A binder at this site on alpha-amylase has to cover an exposed, largely nonpolar patch of beta strands while also accommodating the acidic loops, arginine and backbone groups around it. Burying the patch releases water, but any polar group buried along the way needs a new partner. The target is a vertebrate sequence and may represent a single domain of the enzyme.

Target sequence: MVSLFQTGDNGSNQVAFGRGNRGFIIINNDDWALSSTLQTGLPAGTYCDVISGDKVNGNCTGLKVNVGSDGKAHFCISNSAEDPFIAIHADSKL

Starting minibinder, 63 residues: MIEDINQNGFVMLIRQFMFGDPDSPKKKKARRLMRRLLKLAEKDPAVKEIFDEAIKEVKERLQ

All structures here are computed, and each statement about binding is a prediction drawn from a modelled interface, not a measurement. The binder consists of a short N-terminal strand and three helices. Each variant is built on the running best, which is initially the starting design.

The first variant changes aspartate 4 to phenylalanine in the binder's strand, where the aspartate only grazes target Ser3. Binding is predicted to improve greatly over the running best. The new ring rests against target Phe17, and the binder shifts so that its Glu3 and Ile5 form backbone hydrogen bonds with target Gly18 and Ala16. Binder Ile2 also reaches target Arg19, although binder Arg36 loses a hydrogen bond. Aromatic packing and strand pairing probably reinforce each other. Phe4 is carried forward.

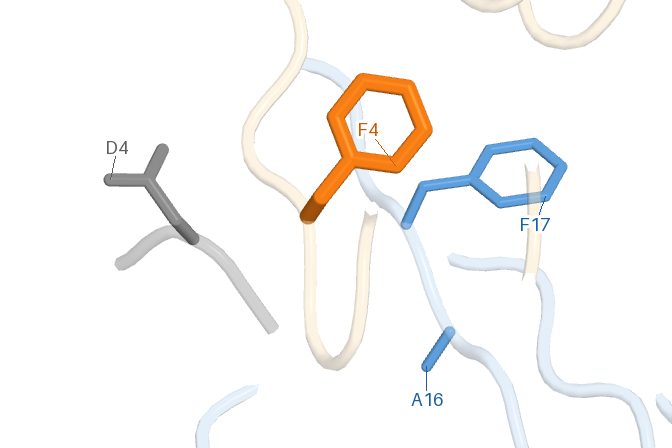
Aspartate 4 to phenylalanine near target Ala16 and Phe17, with the old binder laid onto the new pose, the old side chain gray, the new one orange and target residues blue. These views use one predicted model apiece and draw its polar contacts as dashes; a bond that most other predictions lack is treated as absent in the text.

The next variant combines aspartate 44 to phenylalanine with glutamate 53 to arginine. Binder Asp44, in a loop, hydrogen-bonds to target His89, while Glu53, on the third helix, forms a salt bridge with target Arg19. Against the running best, the pair likely loses heavily on predicted binding. Phe44 contacts target Val50 instead of His89, and Arg53 puts a positive charge beside target Arg19. Either the missing hydrogen bond or the repulsion could be responsible.

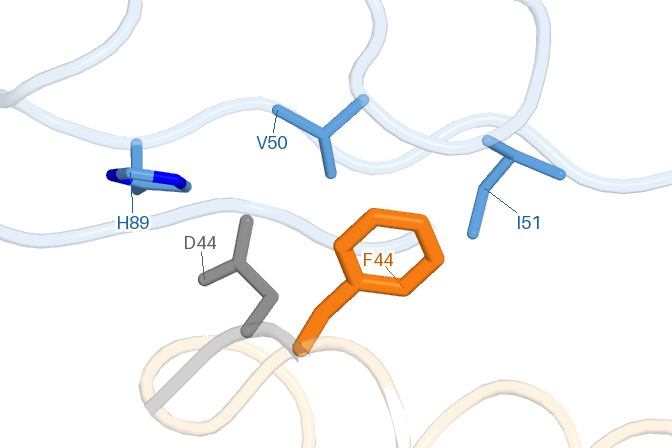
Aspartate 44 to phenylalanine, with target Val50, Ile51 and His89.

On the second helix, leucine 40 to arginine replaces a side chain lying against target Val50 and Ile51. In short, better binding is predicted. The arginine still packs against Ile51, hydrogen-bonds to its backbone and forms a salt bridge with target Asp83, while binder Arg32 gains a salt bridge with target Glu82. A long aliphatic stem with a charged tip seems suited to this boundary between nonpolar and acidic surface. Arg40 joins Phe4 in the running best.

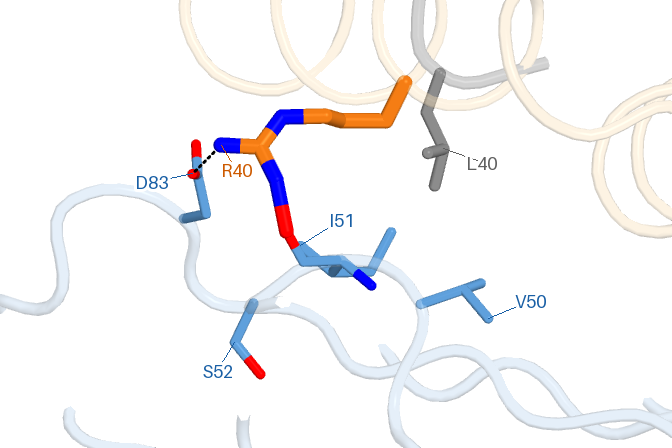
Leucine 40 to arginine, with target Val50, Ile51, Ser52 and Asp83.

Glycine 9 to aspartate adds a side chain to the first helix where the binder only brushes target Ser12 and Val15. Under this variant, interaction with the target is predicted to be disfavoured. The aspartate contacts Ser12, but binder Asn6 loses both its hydrogen bond to the backbone of target Gln14 and its packing against Val15. The added group may crowd a closely fitted corner.

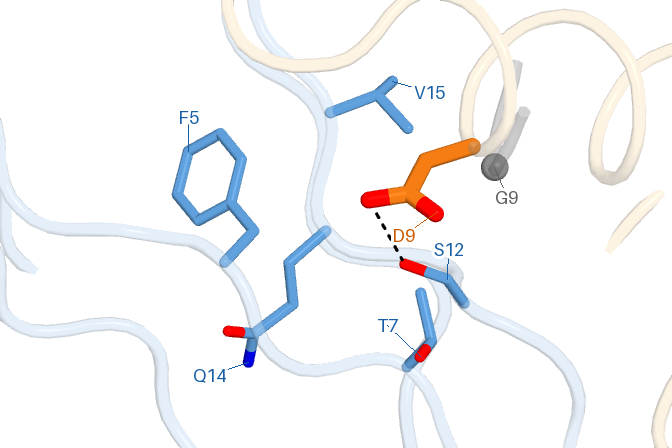
Glycine 9 to aspartate, with target Phe5, Thr7, Ser12, Gln14 and Val15.

Leucine 33 to phenylalanine enlarges a second-helix residue seated among target Ile27, Asn29, Pro84 and Phe85. Predicted binding deteriorates versus the running best. The ring touches the same residues, so the contacts offer little explanation. Possibly leucine already fills the space and a rigid ring fits it less comfortably.

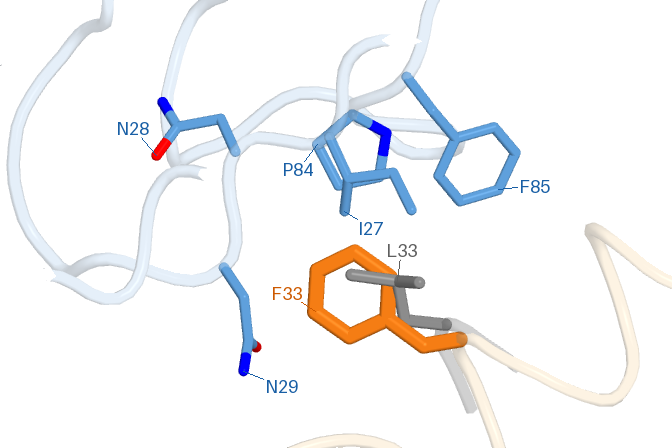
Leucine 33 to phenylalanine, with target Ile27, Asn28, Asn29, Pro84 and Phe85.

Arginine 36 to glutamate reverses the charge of a second-helix residue that forms salt bridges with target Glu82 and Asp83. Against the running best, this substitution is expected to lose on binding. The glutamate contacts target Phe85 but sits near the like charge of Asp83, and binder Arg32 also loses its salt bridge with Glu82. Attraction to the acidic loop appears to give way to repulsion.

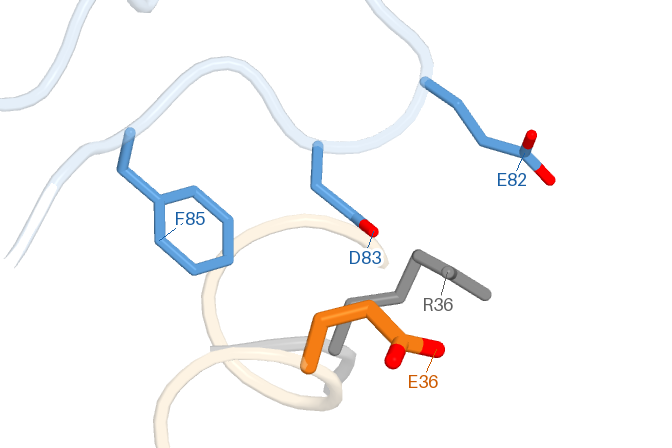
Arginine 36 to glutamate, with target Glu82, Asp83 and Phe85.

Alanine 54 to aspartate alters a third-helix residue whose methyl group rests on target Phe17. The short version is that binding is predicted to be much worse. The aspartate finds a salt bridge with target Arg19, but the pose shifts, binder Ile2 leaves target Phe17 and Arg19, and binder Glu3 loses its backbone bond to target Gly18. The ion pair apparently cannot repay the disruption of a snug nonpolar contact and the strand pairing.

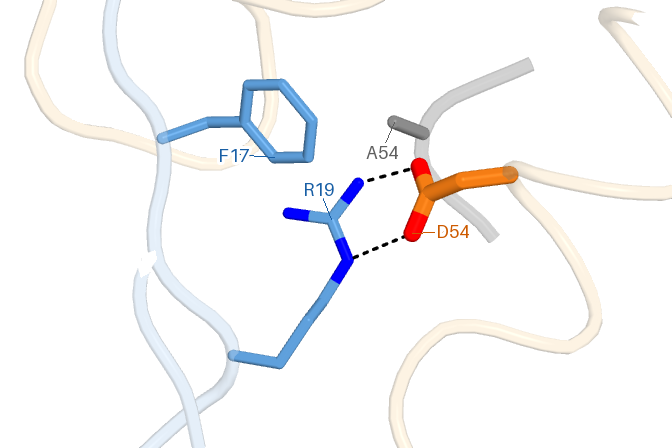
Alanine 54 to aspartate, with target Phe17 and Arg19.

Methionine 12 to arginine changes a first-helix residue with no consistent target contact in the running best. Under this variant, the modelled interaction is essentially unaffected. The arginine hydrogen-bonds to target Asn13 and to the backbone of target Gly11 and Ser12. Such bonds to a loop may merely replace bonds to water. Met12 stays.

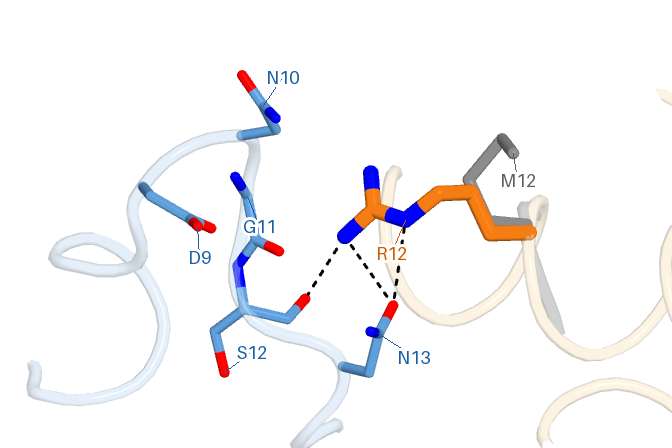
Methionine 12 to arginine, with the target segment from Asp9 to Asn13.

Glutamate 49 to aspartate shortens a third-helix side chain that packs against target Arg19 and pairs with its charge. Predicted binding holds steady versus the running best. The aspartate scarcely reaches Arg19, which suggests that this salt bridge contributes little, perhaps because binder Glu53 offers another acid nearby. Glu49 is retained.

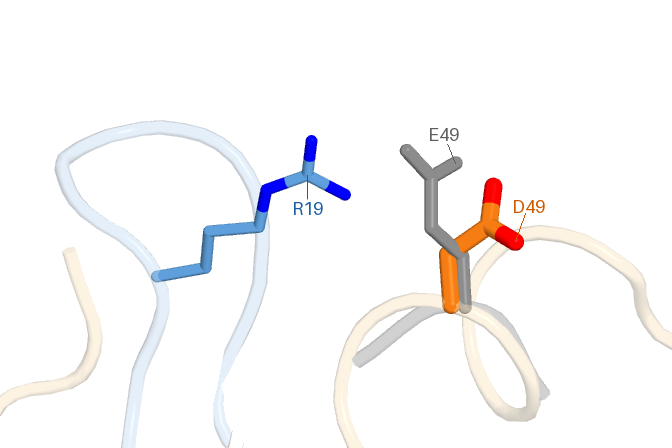
Glutamate 49 to aspartate, with target Arg19.

Arginine 32 to leucine is tested together with alanine 54 to leucine. Binder Arg32, on the second helix, holds target Glu82 by a salt bridge and a hydrogen bond to its backbone, while Ala54 lies on target Phe17. Against the running best, the pair is predicted to lose by a wide margin. Leu32 makes no lasting contact, and Leu54 still touches Phe17. Lost electrostatics and excess bulk are both plausible causes, and this variant cannot separate them.

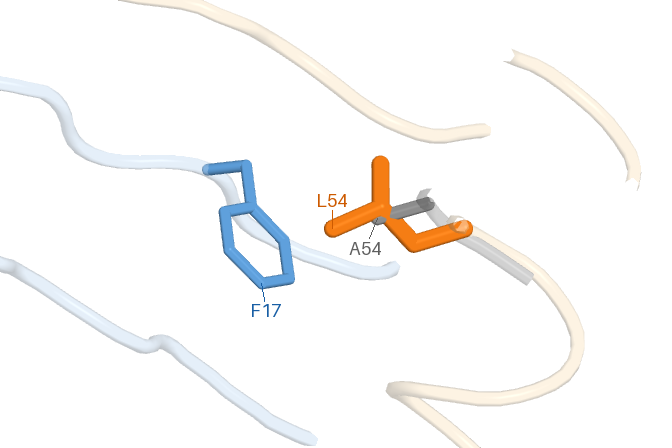
Alanine 54 to leucine, with target Phe17.

Glutamate 3 to glutamine removes a charge from the binder's strand at a residue that pairs, backbone to backbone, with target Gly18. In brief, the prediction is no appreciable change in binding. Glutamine keeps the same hydrogen bond, as is reasonable for a contact that does not involve the side chain. Glu3 remains.

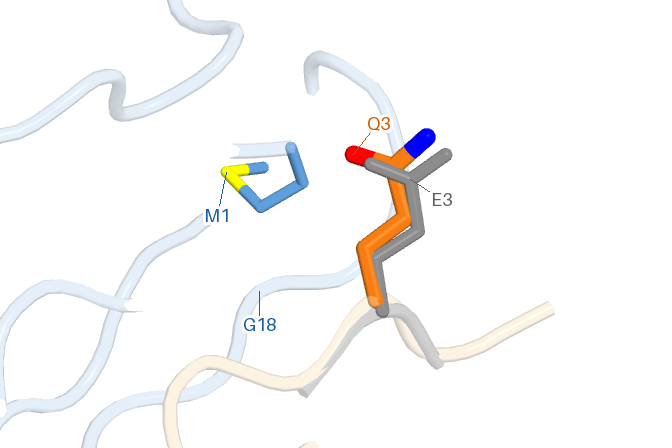
Glutamate 3 to glutamine, with target Met1 and Gly18.

Leucine 13 to histidine alters a first-helix residue packed against target Ile27 and Asn29. Under this variant, interaction is predicted to be strongly disfavoured. The histidine contacts target Asn13 and hydrogen-bonds to Asn29, but it no longer covers Ile27. The new polar bond seems a poor exchange for that nonpolar packing.

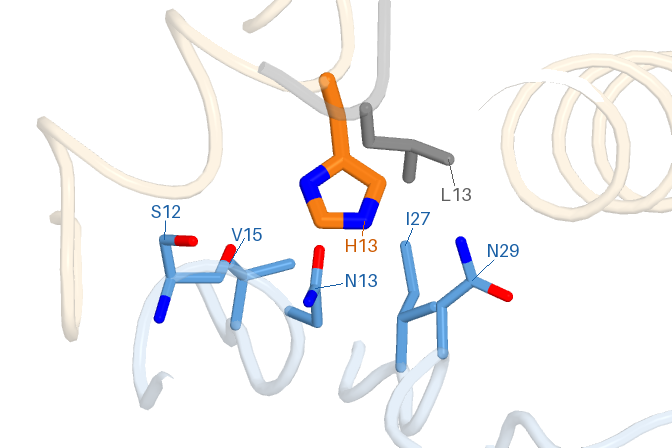
Leucine 13 to histidine, with target Ser12, Asn13, Val15, Ile27 and Asn29.

Phenylalanine 10 to glutamine replaces a first-helix ring that lies against target Phe17. Predicted binding deteriorates sharply versus the running best. The glutamine makes only glancing contact with target Val15 and Phe17, the pose shifts, and binder Asn6 loses its hold on target Gln14 and Val15. The ring probably anchors this helix on the sheet in a way that a flexible amide cannot.

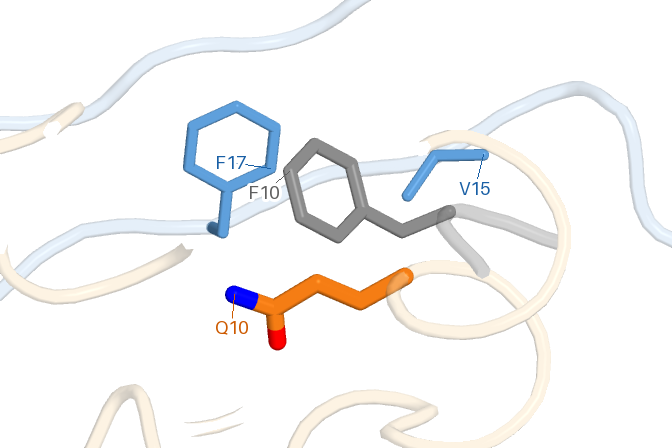
Phenylalanine 10 to glutamine, with target Val15 and Phe17.

Another variant pairs isoleucine 2 to threonine with glycine 9 to phenylalanine. Binder Ile2 rests on target Phe17 and Arg19, while Gly9 lightly touches target Ser12 and Val15. Against the running best, the combination likely loses a great deal of predicted binding. Thr2 only skims target Phe5, and Phe9 contacts target Asn13, Val15 and Asn29. In the shifted pose, binder Phe4 leaves Phe17 and binder Ile5 loses its backbone bond to target Ala16. Crowding at position 9 would agree with the aspartate result there, but the smaller residue at position 2 may also loosen the strand.

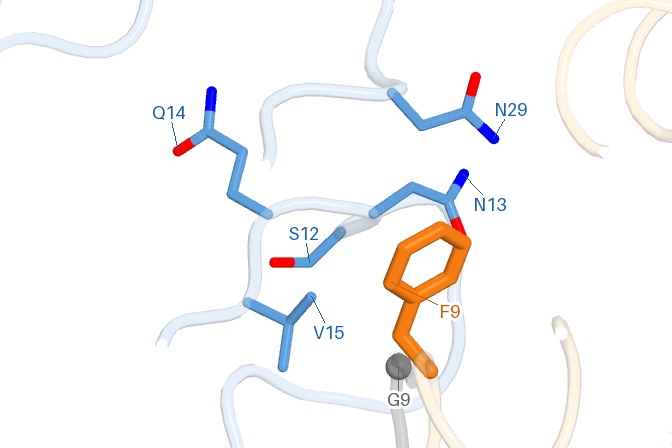
Glycine 9 to phenylalanine, with target Ser12, Asn13, Gln14, Val15 and Asn29.

Leucine 13 to alanine trims the binder side chain that covers target Ile27 and Asn29. Put briefly, much worse binding is expected. Alanine makes no persistent target contact, and binder Ile5 also parts from target Phe24. Together with the histidine variant, this suggests that position 13 needs both nonpolar character and enough length to reach Ile27.

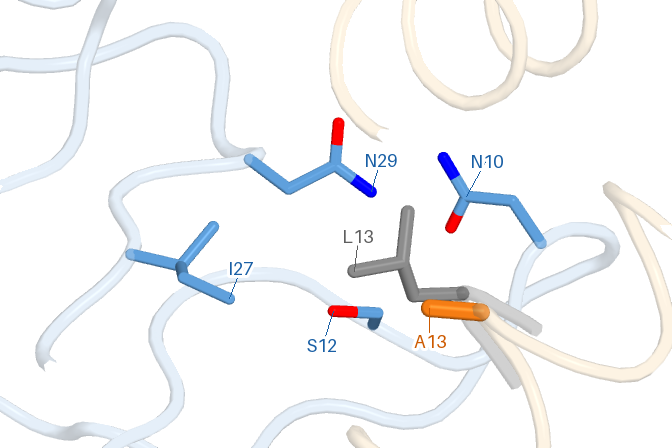
Leucine 13 to alanine, with target Asn10, Ser12, Ile27 and Asn29.

Lysine 29 to arginine exchanges one base for another on the second helix, where the lysine hydrogen-bonds to the backbone of target Asp30 and forms a salt bridge with target Asp31. Under this variant, the predicted interaction is largely unaffected. Arginine preserves both contacts and adds a hydrogen bond to the backbone of target Asn79, while binder Leu13 loses contact with target Asn29. Either positive side chain seems adequate, and Lys29 is kept.

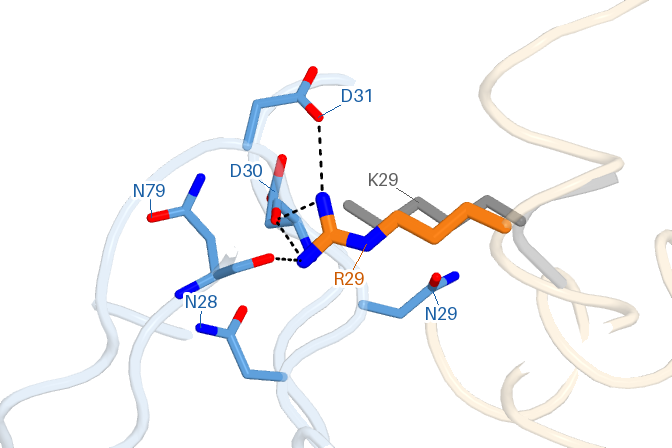
Lysine 29 to arginine, with target Asn28, Asn29, Asp30, Asp31 and Asn79.

Methionine 1 to glutamine accompanies lysine 26 to arginine. The binder's terminal methionine grazes target Gly18, Arg19 and Gly20, and Lys26, on the second helix, hardly reaches target Asn13. Predicted binding improves over the running best. Gln1 remains just as loosely associated, whereas Arg26 hydrogen-bonds to the backbone of target Asn29 and forms a salt bridge with target Asp31. The new contacts involve the arginine, but neither substitution is tested alone, so the gain belongs to the pair. Both are carried forward.

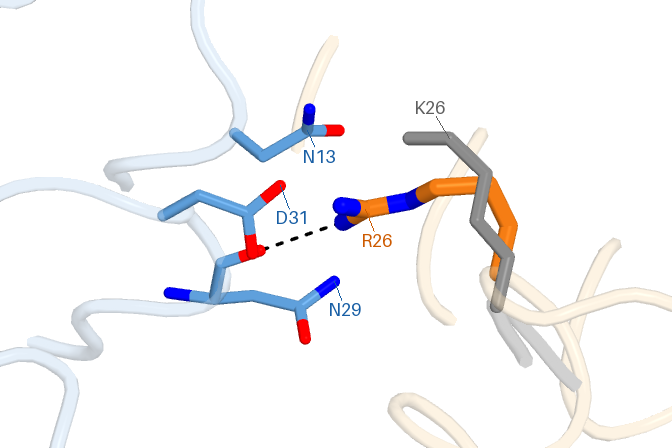
Lysine 26 to arginine, with target Asn13, Asn29 and Asp31.

Lysine 29 to glutamine is combined with alanine 54 to isoleucine. Binder Lys29 contacts target Asn29, bonds to the backbone of Asp30 and pairs with Asp31, while Ala54 sits on target Phe17. Against the running best, this variant is predicted to lose heavily on binding. Gln29 retains only a faint contact with Asn29, and Ile54 still meets Phe17. The missing charge, the bulkier branched side chain or both could account for the loss.

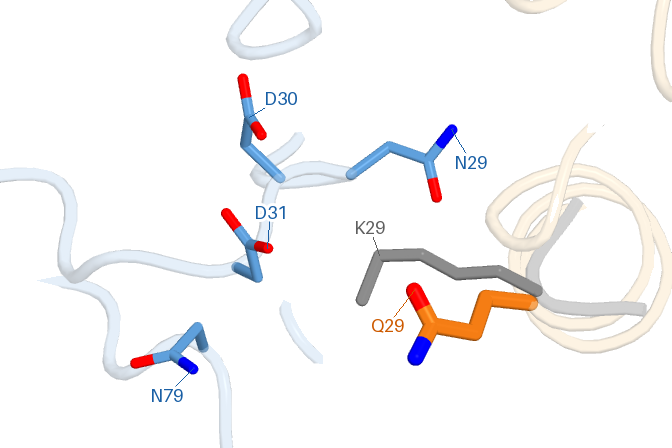
Lysine 29 to glutamine, with target Asn29, Asp30, Asp31 and Asn79.

Isoleucine 2 to alanine shortens the residue just before the binder's strand, which packs against target Phe17 and Arg19. The short version is worse predicted binding. Alanine only brushes target Gly18, and binder Glu53 loses its salt bridge with Arg19. The isoleucine probably helps to cover Phe17 and hold Arg19 in place, consistent with the earlier variant containing threonine here.

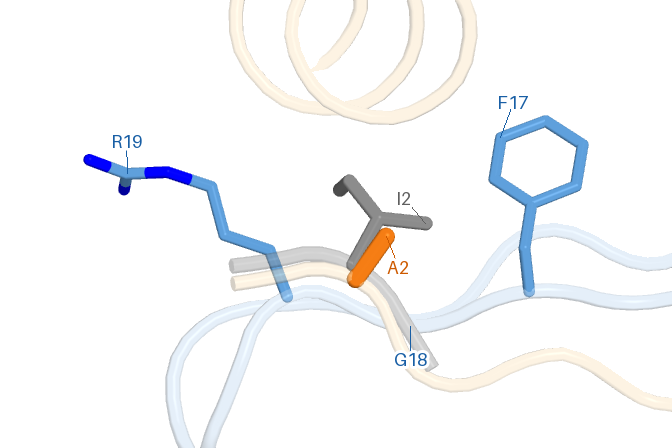
Isoleucine 2 to alanine, with target Phe17, Gly18 and Arg19.

The overall best design carries Gln1, Phe4, Arg26 and Arg40. It is predicted to bind far better than the starting design, and its interface is modelled with confidence. In this model binder Arg40 keeps only its packing against target Ile51, so its earlier salt bridge should not be regarded as fixed.

Final sequence: QIEFINQNGFVMLIRQFMFGDPDSPRKKKARRLMRRLLKRAEKDPAVKEIFDEAIKEVKERLQ

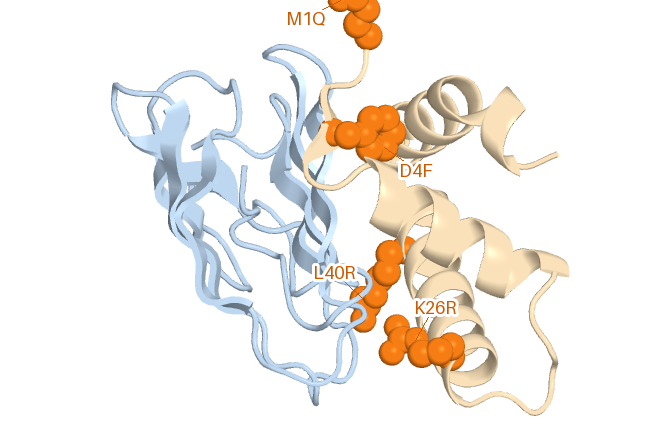
The whole final complex, with the target pale blue, the binder pale orange and the side chains that differ from the start shown as orange spheres.

The predictions favor a binder that surrounds target Phe17 with nonpolar side chains: aromatic rings at binder positions 4 and 10, isoleucine at 2 and alanine at 54. Binder Ile50 and Phe51 also contact that ring, although neither is varied. Alongside, binder residues 3 and 5 pair through their backbones with target Gly18 and Ala16. Leucine is preferred at binder positions 13 and 33, over target Ile27 and, for position 33, Pro84 and Phe85.

Around this core, the predictions favor positive charge along the second helix, with binder positions 26 and 29 facing target Asp31 and positions 32, 36 and 40 near target Glu82 and Asp83. The evidence is most direct at 36 and 40. Binder Asp44 at target His89 and Glu53 at target Arg19 are worth keeping, though they are only tested together, whereas positions 3, 12 and 49 tolerate the substitutions tried.

The models argue against polar or truncated side chains in the nonpolar core, a ring at binder position 33 and like charges facing each other. They also discourage replacing binder Gly9 or Ala54, although the bulky replacements there come only in paired substitutions. A new hydrogen bond or salt bridge is not expected to help if it displaces the core packing or the strand pairing.